User: What is the target in this pair of sequences, and where does the binder sit on it?

Target: MFEEYLGVIKALGFQFTPENWNWCSGALIAINQNPGLFSLIGCQYDGDCRNSFGLPDLRGRIPVGYGMGPGLSPRALGERHGWPTRPITRDTLAAHSHSTSYNPAGGGNESETSVLVAETHGAAPAADGNYLAMRSNALGTATSGFTYVSAEEATTAGTVRLGGVATSGGGGGGFINEGLVVNEAGAFTPSLIDLTQPSLVVNYCICTEGLYPARS

Starting binder: SLGAELIELAPLSSRDPDLYEAVFEMDYEVPLQPPERIAAAFGLSDDFDIDNPYTKRKGDKRQLIVNLRRKQ

Structure prediction before any mutation:
């Protein structure tokens, strides 16, 4: 049996711990139970540094080298990072657009033109603000006479536009806010993104009884 | 029970009053049982969750140390 340095961590292919090794499963140990190991690892992984210290907890975690590699974040011994899942939030969405449709139900604005004709016989000359009226002679006396034709006769004879008629109002329809639909996309119930890498589980153990390493 | 003796049950942390350490001792030749079975044999499973087994050898004895968290 090879003796190992106290505090060495190894990946093992079997599920039990060899003599002098323990699982890296985050056990909290009273300092008096293993003061030698405490002198090496302190409470960098866990513990209150007064009564207890903790072993590493590598269950579901990938070990990472401590220090600061070029272009990488600094990593302290015992530091924990990462999440197995993350939500998508507004801050993490890429710029995107939605399809839209517009249905202005109820149609647009209509203009109306009406010509008001007085239901009495004429008694005044043309002047600003005067209305057309029924026929009268030059003395203001009501005369009989038709000033209309049937629609059939008008179609046969042809028509021209009456001068002086003006129309106000109308134009394009207004924007109907309720007619605009912004279509949604994506899942109805938001879910977490799974960030777990392809991985293979091994048994990480730490040497808890062994050779005390000399410090350089 | 199971060839083990409970030799210590004590609070493990002043900051976490629900956390305890139990130390079981057995002859080294006794096969190590799952910690949950040993804790159950000593009537601890009703009141505590058991986790984080730690073993060490003390002469002809083995000590099994477990973390116990009081159930809420």
């Amino acid at each position: 049996m090879f003796e190992e340095y106290l505090g060495v961590i190894k990946a093992l292919g079997f599920q039990f711990t060899p003599e002098n090794w323990n699982w890296c499963s985050g056990a909290l140990i009273a300092i008096n139970q293993n003061p030698g190991l405490f002198s090496l690892i302190g409470c960098q992984y866990d513990g209150d540094c007064r009564n207890s210290f903790g072993l590493p907890d590598l269950r579901g975690r990938i070990p990472v080298g401590y220090g600061m590699g070029p272009g990488l974040s600094p990593r302290a011994l015992g530091e924990r990072h990462g999440w197995p899942t993350r939500p998508i939030t507004r801050d993490t969405l890429a710029a995107h657009s939605h399809s839209t449709s517009y249905n202005p139900a109820g149609g647009g604005n209509e203009s109306e033109t009406s010509v008001l004709v007085a239901e009495t016989h004429g008694a005044a000359p043309a002047a600003d603000g005067n209305y057309l009226a029924m026929r009268s002679n030059a003395l203001g006396t009501a005369t009989s006479g038709f000033t209309y034709v049937s629609a059939e006769e008008a179609t046969t004879a042809g028509t021209v536009r009456l001068g002086g008629v003006a129309t106000s109002g109308g134009g394009g329809g207004g924007f109907i806010n309720e007619g605009l639909v912004v279509n949604e996309a994506g899942a109805f119930t938001p879910s977490l993104i799974d960030l777990t890498q392809p991985s293979l589980v091994v048994n990480y153990c730490i040497c808890t009884e062994g050779l005390y390493p000399a410090r350089s | 029970s199971l060839g083990a003796e409970l030799i210590e049950l004590a609070p493990l942390s002043s900051r976490d009053p629900d956390l305890y350490e139990a130390v079981f001792e057995m002859d080294y030749e006794v096969p190590l049982q799952p910690p949950e079975r040993i804790a159950a044999a000593f009537g601890l499973s009703d009141d505590f969750d058991i986790d984080n087994p730690y073993t060490k050898r003390k002469g002809d004895k083995r000590q099994l140390i477990v973390n116990l968290r009081r159930k809420q």

Reply: The target is a phage tail protein from Pseudomonadota. The 72-residue minibinder sits on a patch of strands and loops that includes target Asn22, Trp23, Leu28, Ile29 and Ala30, beside a helical segment carrying Asn32 and Gln33. All structures and binding outcomes here are computational predictions, not assay results.

User: Binder Asn52, in a loop, hydrogen-bonds to the backbone of target Gly26 and rests against Gly26 and Ala27. What does N52I do?

Reply: Predicted binding is weaker, and the mutant has no reliable pose. Isoleucine cannot form that side-chain hydrogen bond, which may explain the loss.

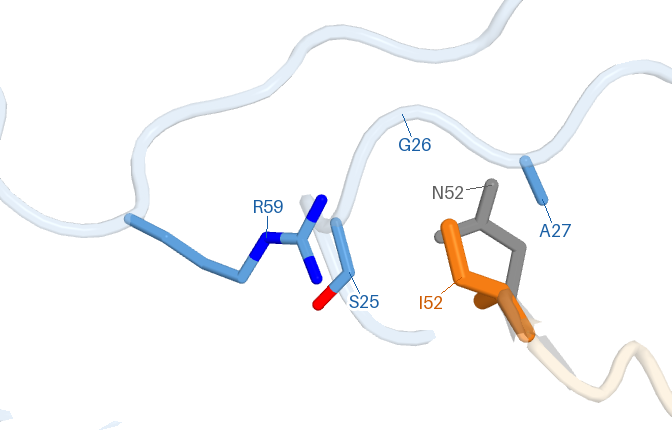
N52I near target Gly26 and Ala27, with the old side chain gray, the new one orange and target residues blue. Here and below, any dashes link polar atoms that lie close in one sampled model; the text follows the consensus of the predictions, so the two can differ.

User: What about Y54Q? This binder strand tyrosine lies against target Asn22, Ile29, Leu55 and Thr208 and hydrogen-bonds to Asn34.

Reply: The mutant underperforms in silico, and its placement is uncertain. Glutamine can hydrogen-bond but probably cannot replace the ring's broad packing surface.

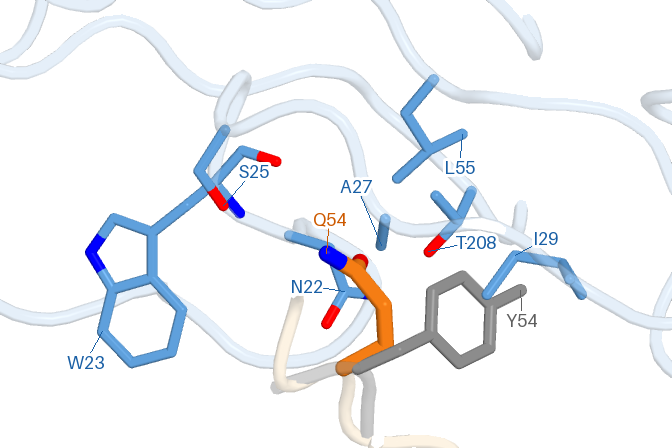
Y54Q overlaid on the parent's pose, near target Asn22, Ile29, Leu55 and Thr208.

User: Binder Asn67, on a strand, touches target Leu28 and hydrogen-bonds to its backbone. How does N67E fare?

Reply: It is predicted to destabilize the complex greatly, leaving no dependable pose. Asparagine can donate a hydrogen bond to a backbone carbonyl and glutamate cannot, a plausible cause.

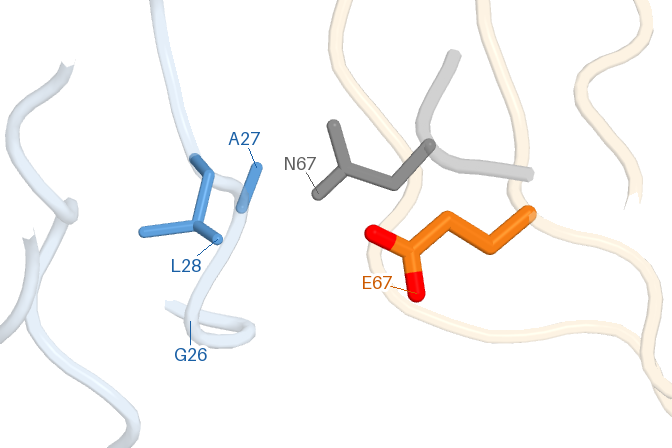
N67E beside target Gly26, Ala27 and Leu28.

User: And E21K, where the binder's strand glutamate hydrogen-bonds to the backbone of target Ala30?

Reply: Predicted binding is far weaker. The mutant cannot be placed with confidence, but a positive charge may be poorly suited to the surface around Ala30.

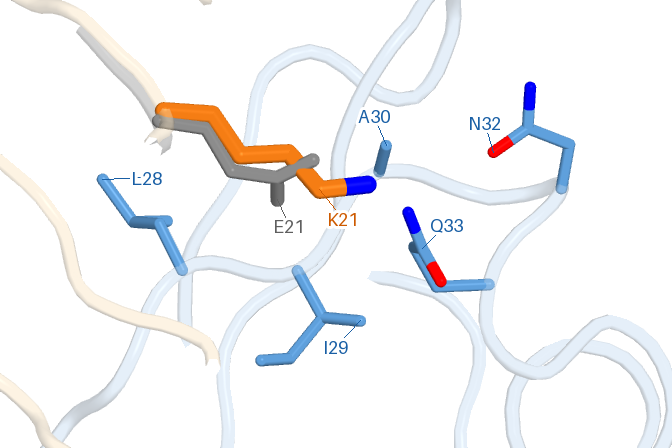
E21K overlaid on the parent's pose, near target Ile29, Ala30 and Gln33.

User: Binder Ile65 sits on a strand against target Gln33. What happens with I65L?

Reply: This mutant is far superior by the score and becomes the parent sequence. Leu65 still contacts Gln33, and binder Leu12 gains a backbone hydrogen bond to target Ser52. Leucine's different branching may let the binder settle more snugly.

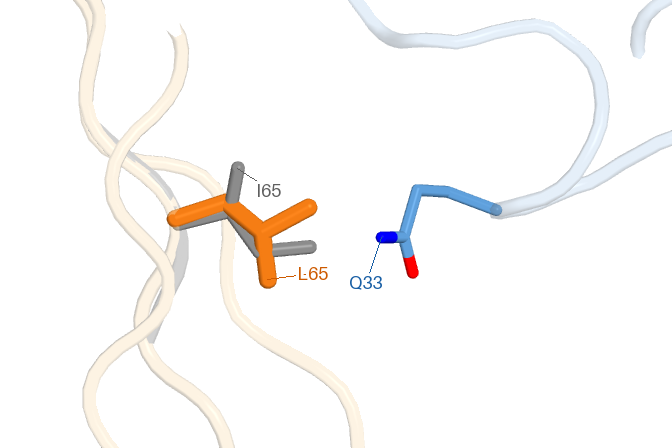
I65L beside target Gln33.

User: Binder Lys56, on a strand, hydrogen-bonds to both the backbone and side chain of target Gln33. What does K56R do?

Reply: It underperforms the parent sequence by a wide margin in silico. Arg56 keeps only the bond to the side chain. Binder Leu12 and Glu21 lose their bonds to target Ser52 and Ala30, and binder Arg15 leaves target Asp48 and nears the like-charged Arg50. Binder Ser13 and Ser14 do gain bonds to target Asp48 and Asn51, but the bulkier arginine seems to shift the interface unfavorably.

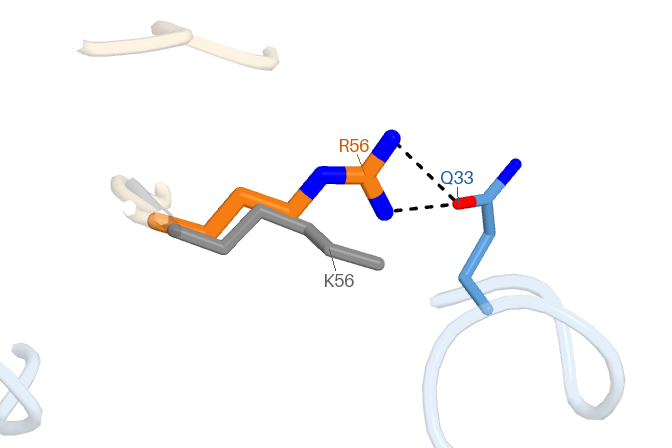
K56R beside target Gln33.

User: What if that lysine bonded to Gln33 becomes glutamine, K56Q?

Reply: Predicted binding is again much weaker, this time without a trustworthy pose. Since arginine retains the charge and also fares poorly, the position probably needs lysine's particular reach and compact charged tip.

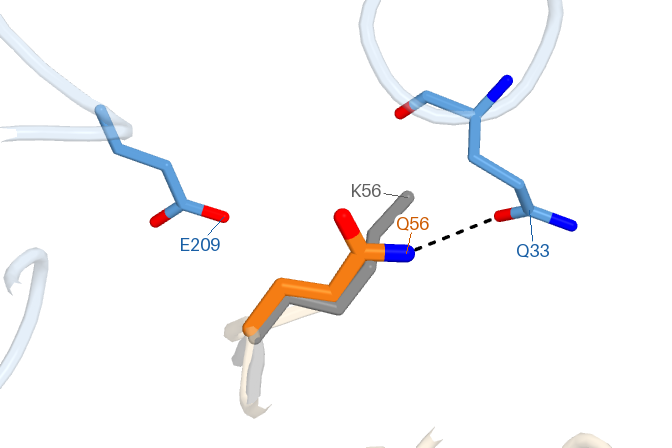
K56Q near target Gln33 and Glu209.

User: Binder Asp51, on a strand, forms a salt bridge with target Arg59. How does D51E compare?

Reply: It is inferior by the score. Glu51 makes no lasting target contact, perhaps because its extra carbon misplaces the charge.

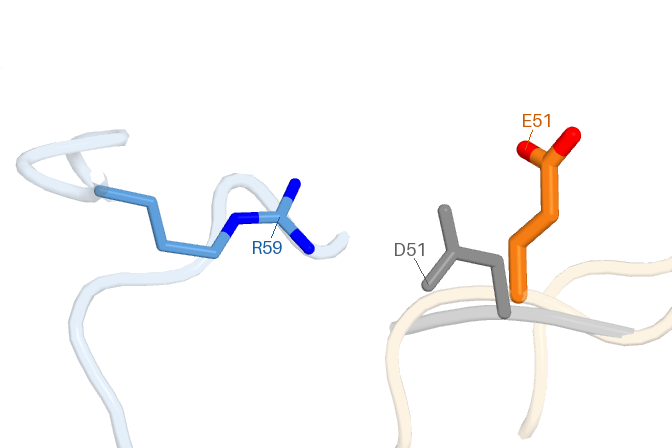
D51E with target Arg59.

User: Binder Gln63, on a strand, only grazes target Gln33. What about Q63K?

Reply: Predicted binding is stronger, and Q63K joins I65L in the parent sequence. Lys63 hydrogen-bonds to Gln33, binder Glu8 gains bonds to target Asn32 and Gln33, and binder Leu12 meets target Ile29. These gains apparently outweigh the contacts lost between binder Glu21, Asp51 and Tyr54 and target Ala30, Arg59 and Leu55, respectively.

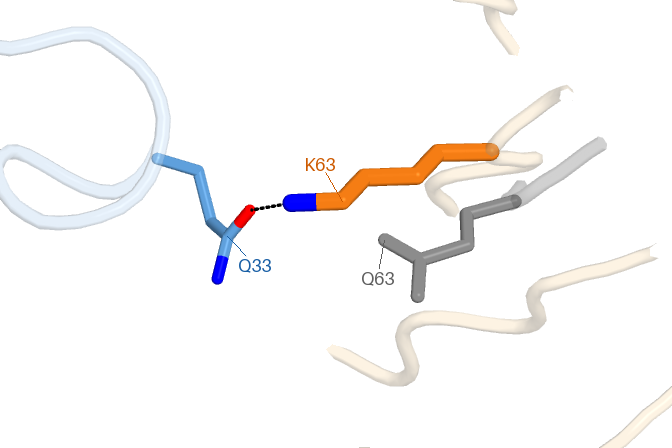
Q63K beside target Gln33.

User: Binder Ala39 is in a helix and has no persistent target contact. What does A39V do?

Reply: The mutation is predicted to destabilize the complex severely, and no clear pose emerges. The contacts do not explain this, though valine might disturb the binder's own fold.

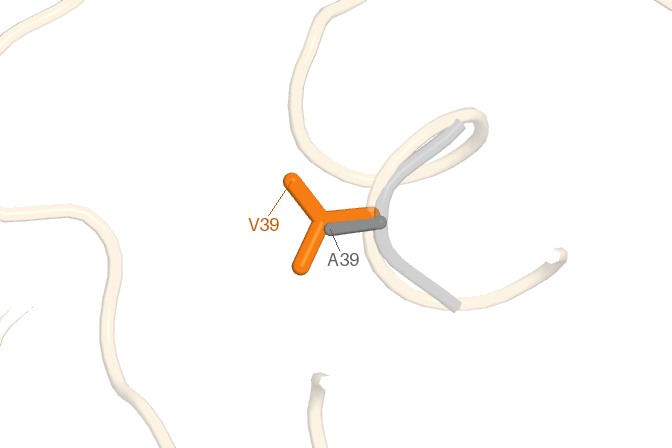
A39V overlaid on the parent's pose, with no target residue close enough to draw.

User: And R57F? This binder strand arginine lies against target Glu19, and its backbone hydrogen-bonds to Asn20.

Reply: The mutant is far inferior by the score, with its position unresolved. A rigid, nonpolar ring is probably a poor partner for the acidic Glu19.

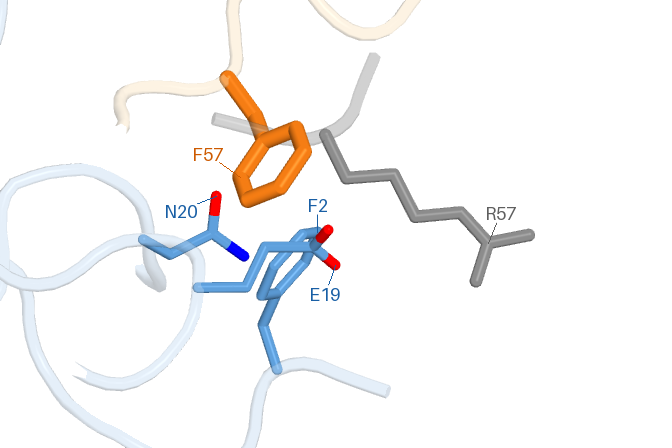
R57F overlaid on the parent's pose, near target Phe2, Glu19 and Asn20.

User: Binder Glu21 now only brushes target Ile29, Ala30 and Gln33. How does E21F fare?

Reply: It outperforms the parent sequence in silico and is carried forward. Phe21 rests on Ala30, although binder Lys56 loses a hydrogen bond to the backbone of target Thr208. Alanine's methyl group likely suits a nonpolar neighbor better than either glutamate or lysine.

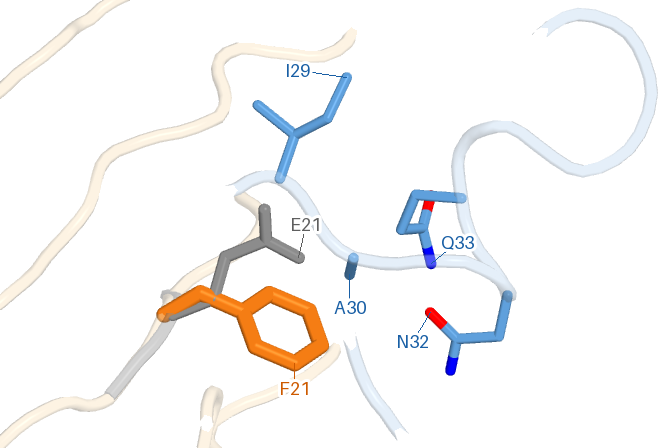
E21F near target Ile29, Ala30, Asn32 and Gln33.

User: Binder Lys58, on a strand, makes a salt bridge with target Glu209. What happens with K58N?

Reply: Predicted binding is about the same, so the parent sequence keeps lysine. Asn58 has no stable target contact, suggesting that the salt bridge adds little.

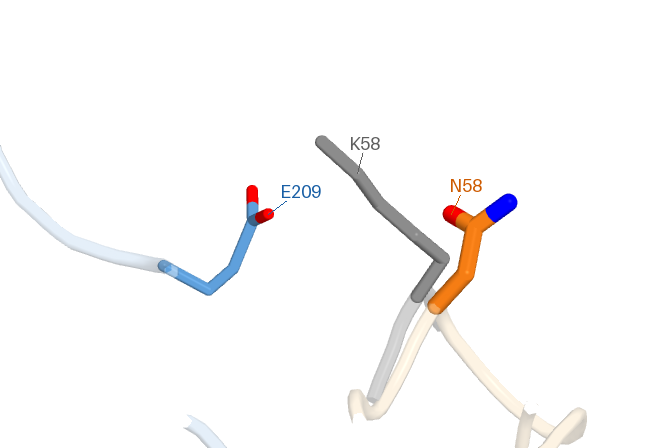
K58N with target Glu209.

User: Binder Ser14, in a loop, hydrogen-bonds to target Asp48 through its backbone and side chain. What about S14D?

Reply: The two are roughly level by the score, and serine stays. Asp14 keeps the backbone bond and adds a salt bridge to target Arg50 and a hydrogen bond to Asn51, while binder Lys56 regains its bond to target Thr208. Repulsion from nearby Asp48 may cancel these gains.

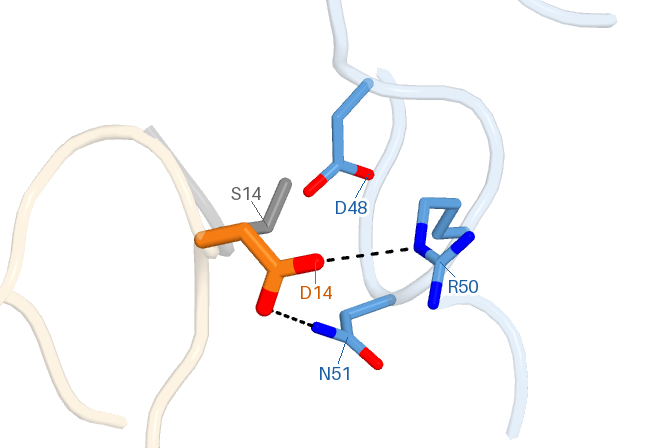
S14D near target Asp48, Arg50 and Asn51.

User: Binder Phe21 lies against target Ala30. How does F21M compare?

Reply: It performs about equally in silico, so phenylalanine remains. Met21 also contacts Ala30, which suggests that nonpolar packing matters here more than an aromatic ring.

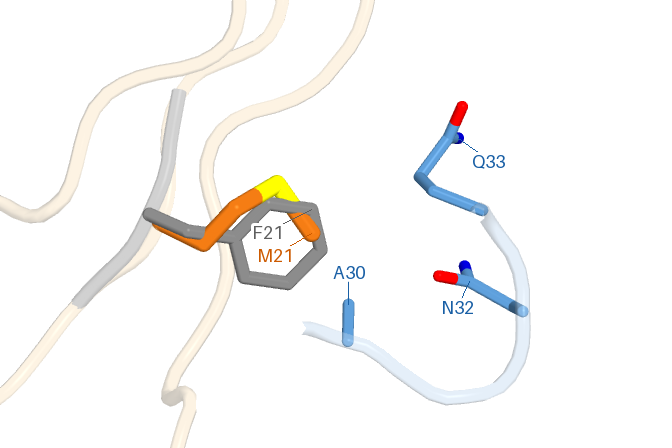
F21M near target Ala30, Asn32 and Gln33.

User: Binder Arg15, in a loop, hydrogen-bonds to the backbone of target Gly47 and leans on Asp48. What does R15D do?

Reply: Predicted binding is essentially unchanged, and the mutation is not kept. Asp15 hardly reaches Asp48, so arginine's contacts appear dispensable.

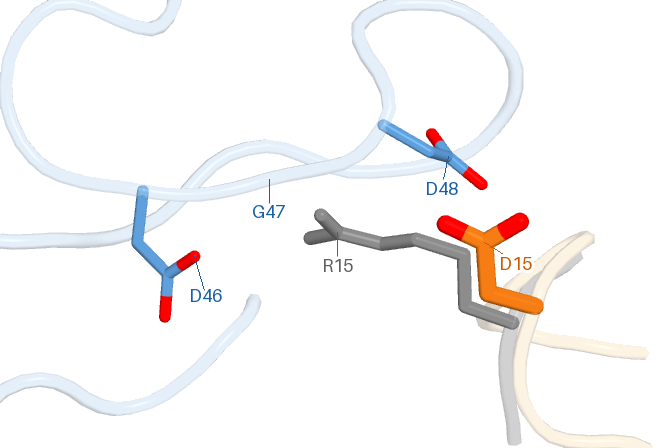
R15D near target Asp46, Gly47 and Asp48.

User: Binder Glu8, on a strand, hydrogen-bonds to target Asn32 and Gln33. How does E8F fare?

Reply: Predicted binding is far weaker, with no convincing pose. Phenylalanine cannot make those bonds to the two amides and may also crowd them.

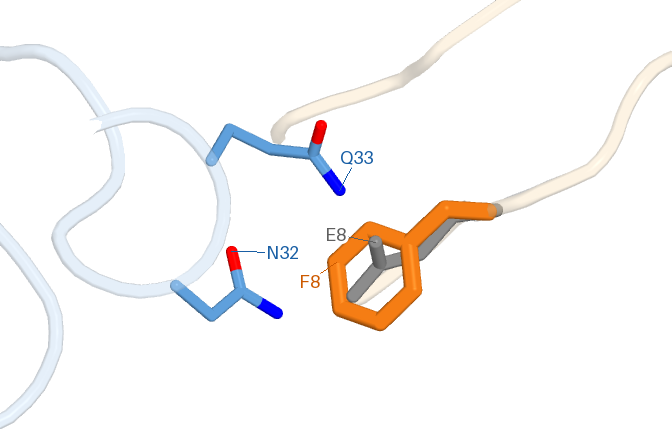
E8F overlaid on the parent's pose, near target Asn32 and Gln33.

User: Which design is best overall?

Reply: The one carrying I65L, Q63K and E21F. Its predicted binding is far stronger than the starting binder's, and its interface is modelled with confidence.

Final binder: SLGAELIELAPLSSRDPDLYFAVFEMDYEVPLQPPERIAAAFGLSDDFDIDNPYTKRKGDKRKLLVNLRRKQ

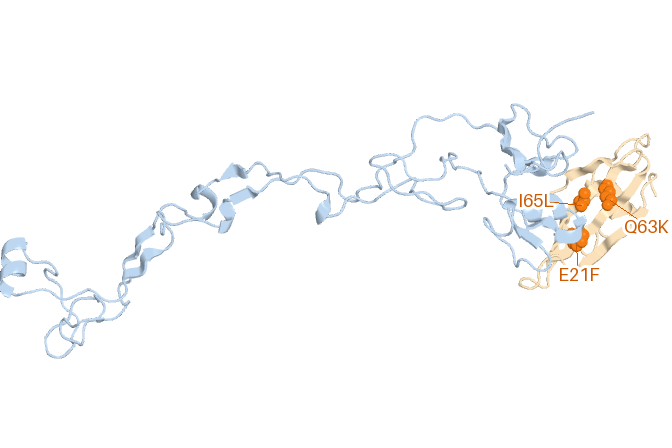
The whole final complex, with the target pale blue, the binder pale orange and the side chains changed by E21F, Q63K and I65L as orange spheres.

User: What does this target want from a binder?

Reply: The predictions favor a close fit around target Gln33, with binder Leu65 for packing and Glu8, Lys56 and Lys63 for hydrogen bonds. Nearby, they favor a nonpolar side chain at binder position 21, phenylalanine or methionine, against target Ala30. Binder Leu12 also covers target Leu28 through Ala30, though no mutation tests it.

They also favor keeping the binder's aromatic Tyr54 against target Asn22 and Ile29, its small amides Asn52 and Asn67 for hydrogen bonds, and its Arg57 beside target Glu19. Binder positions 14, 15 and 58 look more tolerant, each on the evidence of a single mutation.

The predictions disfavor replacing the binder's polar residues at 8, 52 or 57 with hydrophobic ones, and placing lysine at 21, glutamine at 54 or 56, or glutamate at 67. Even conservative mutations need care: K56R, D51E and A39V all weaken predicted binding, although Ala39 has no steady contact with the target.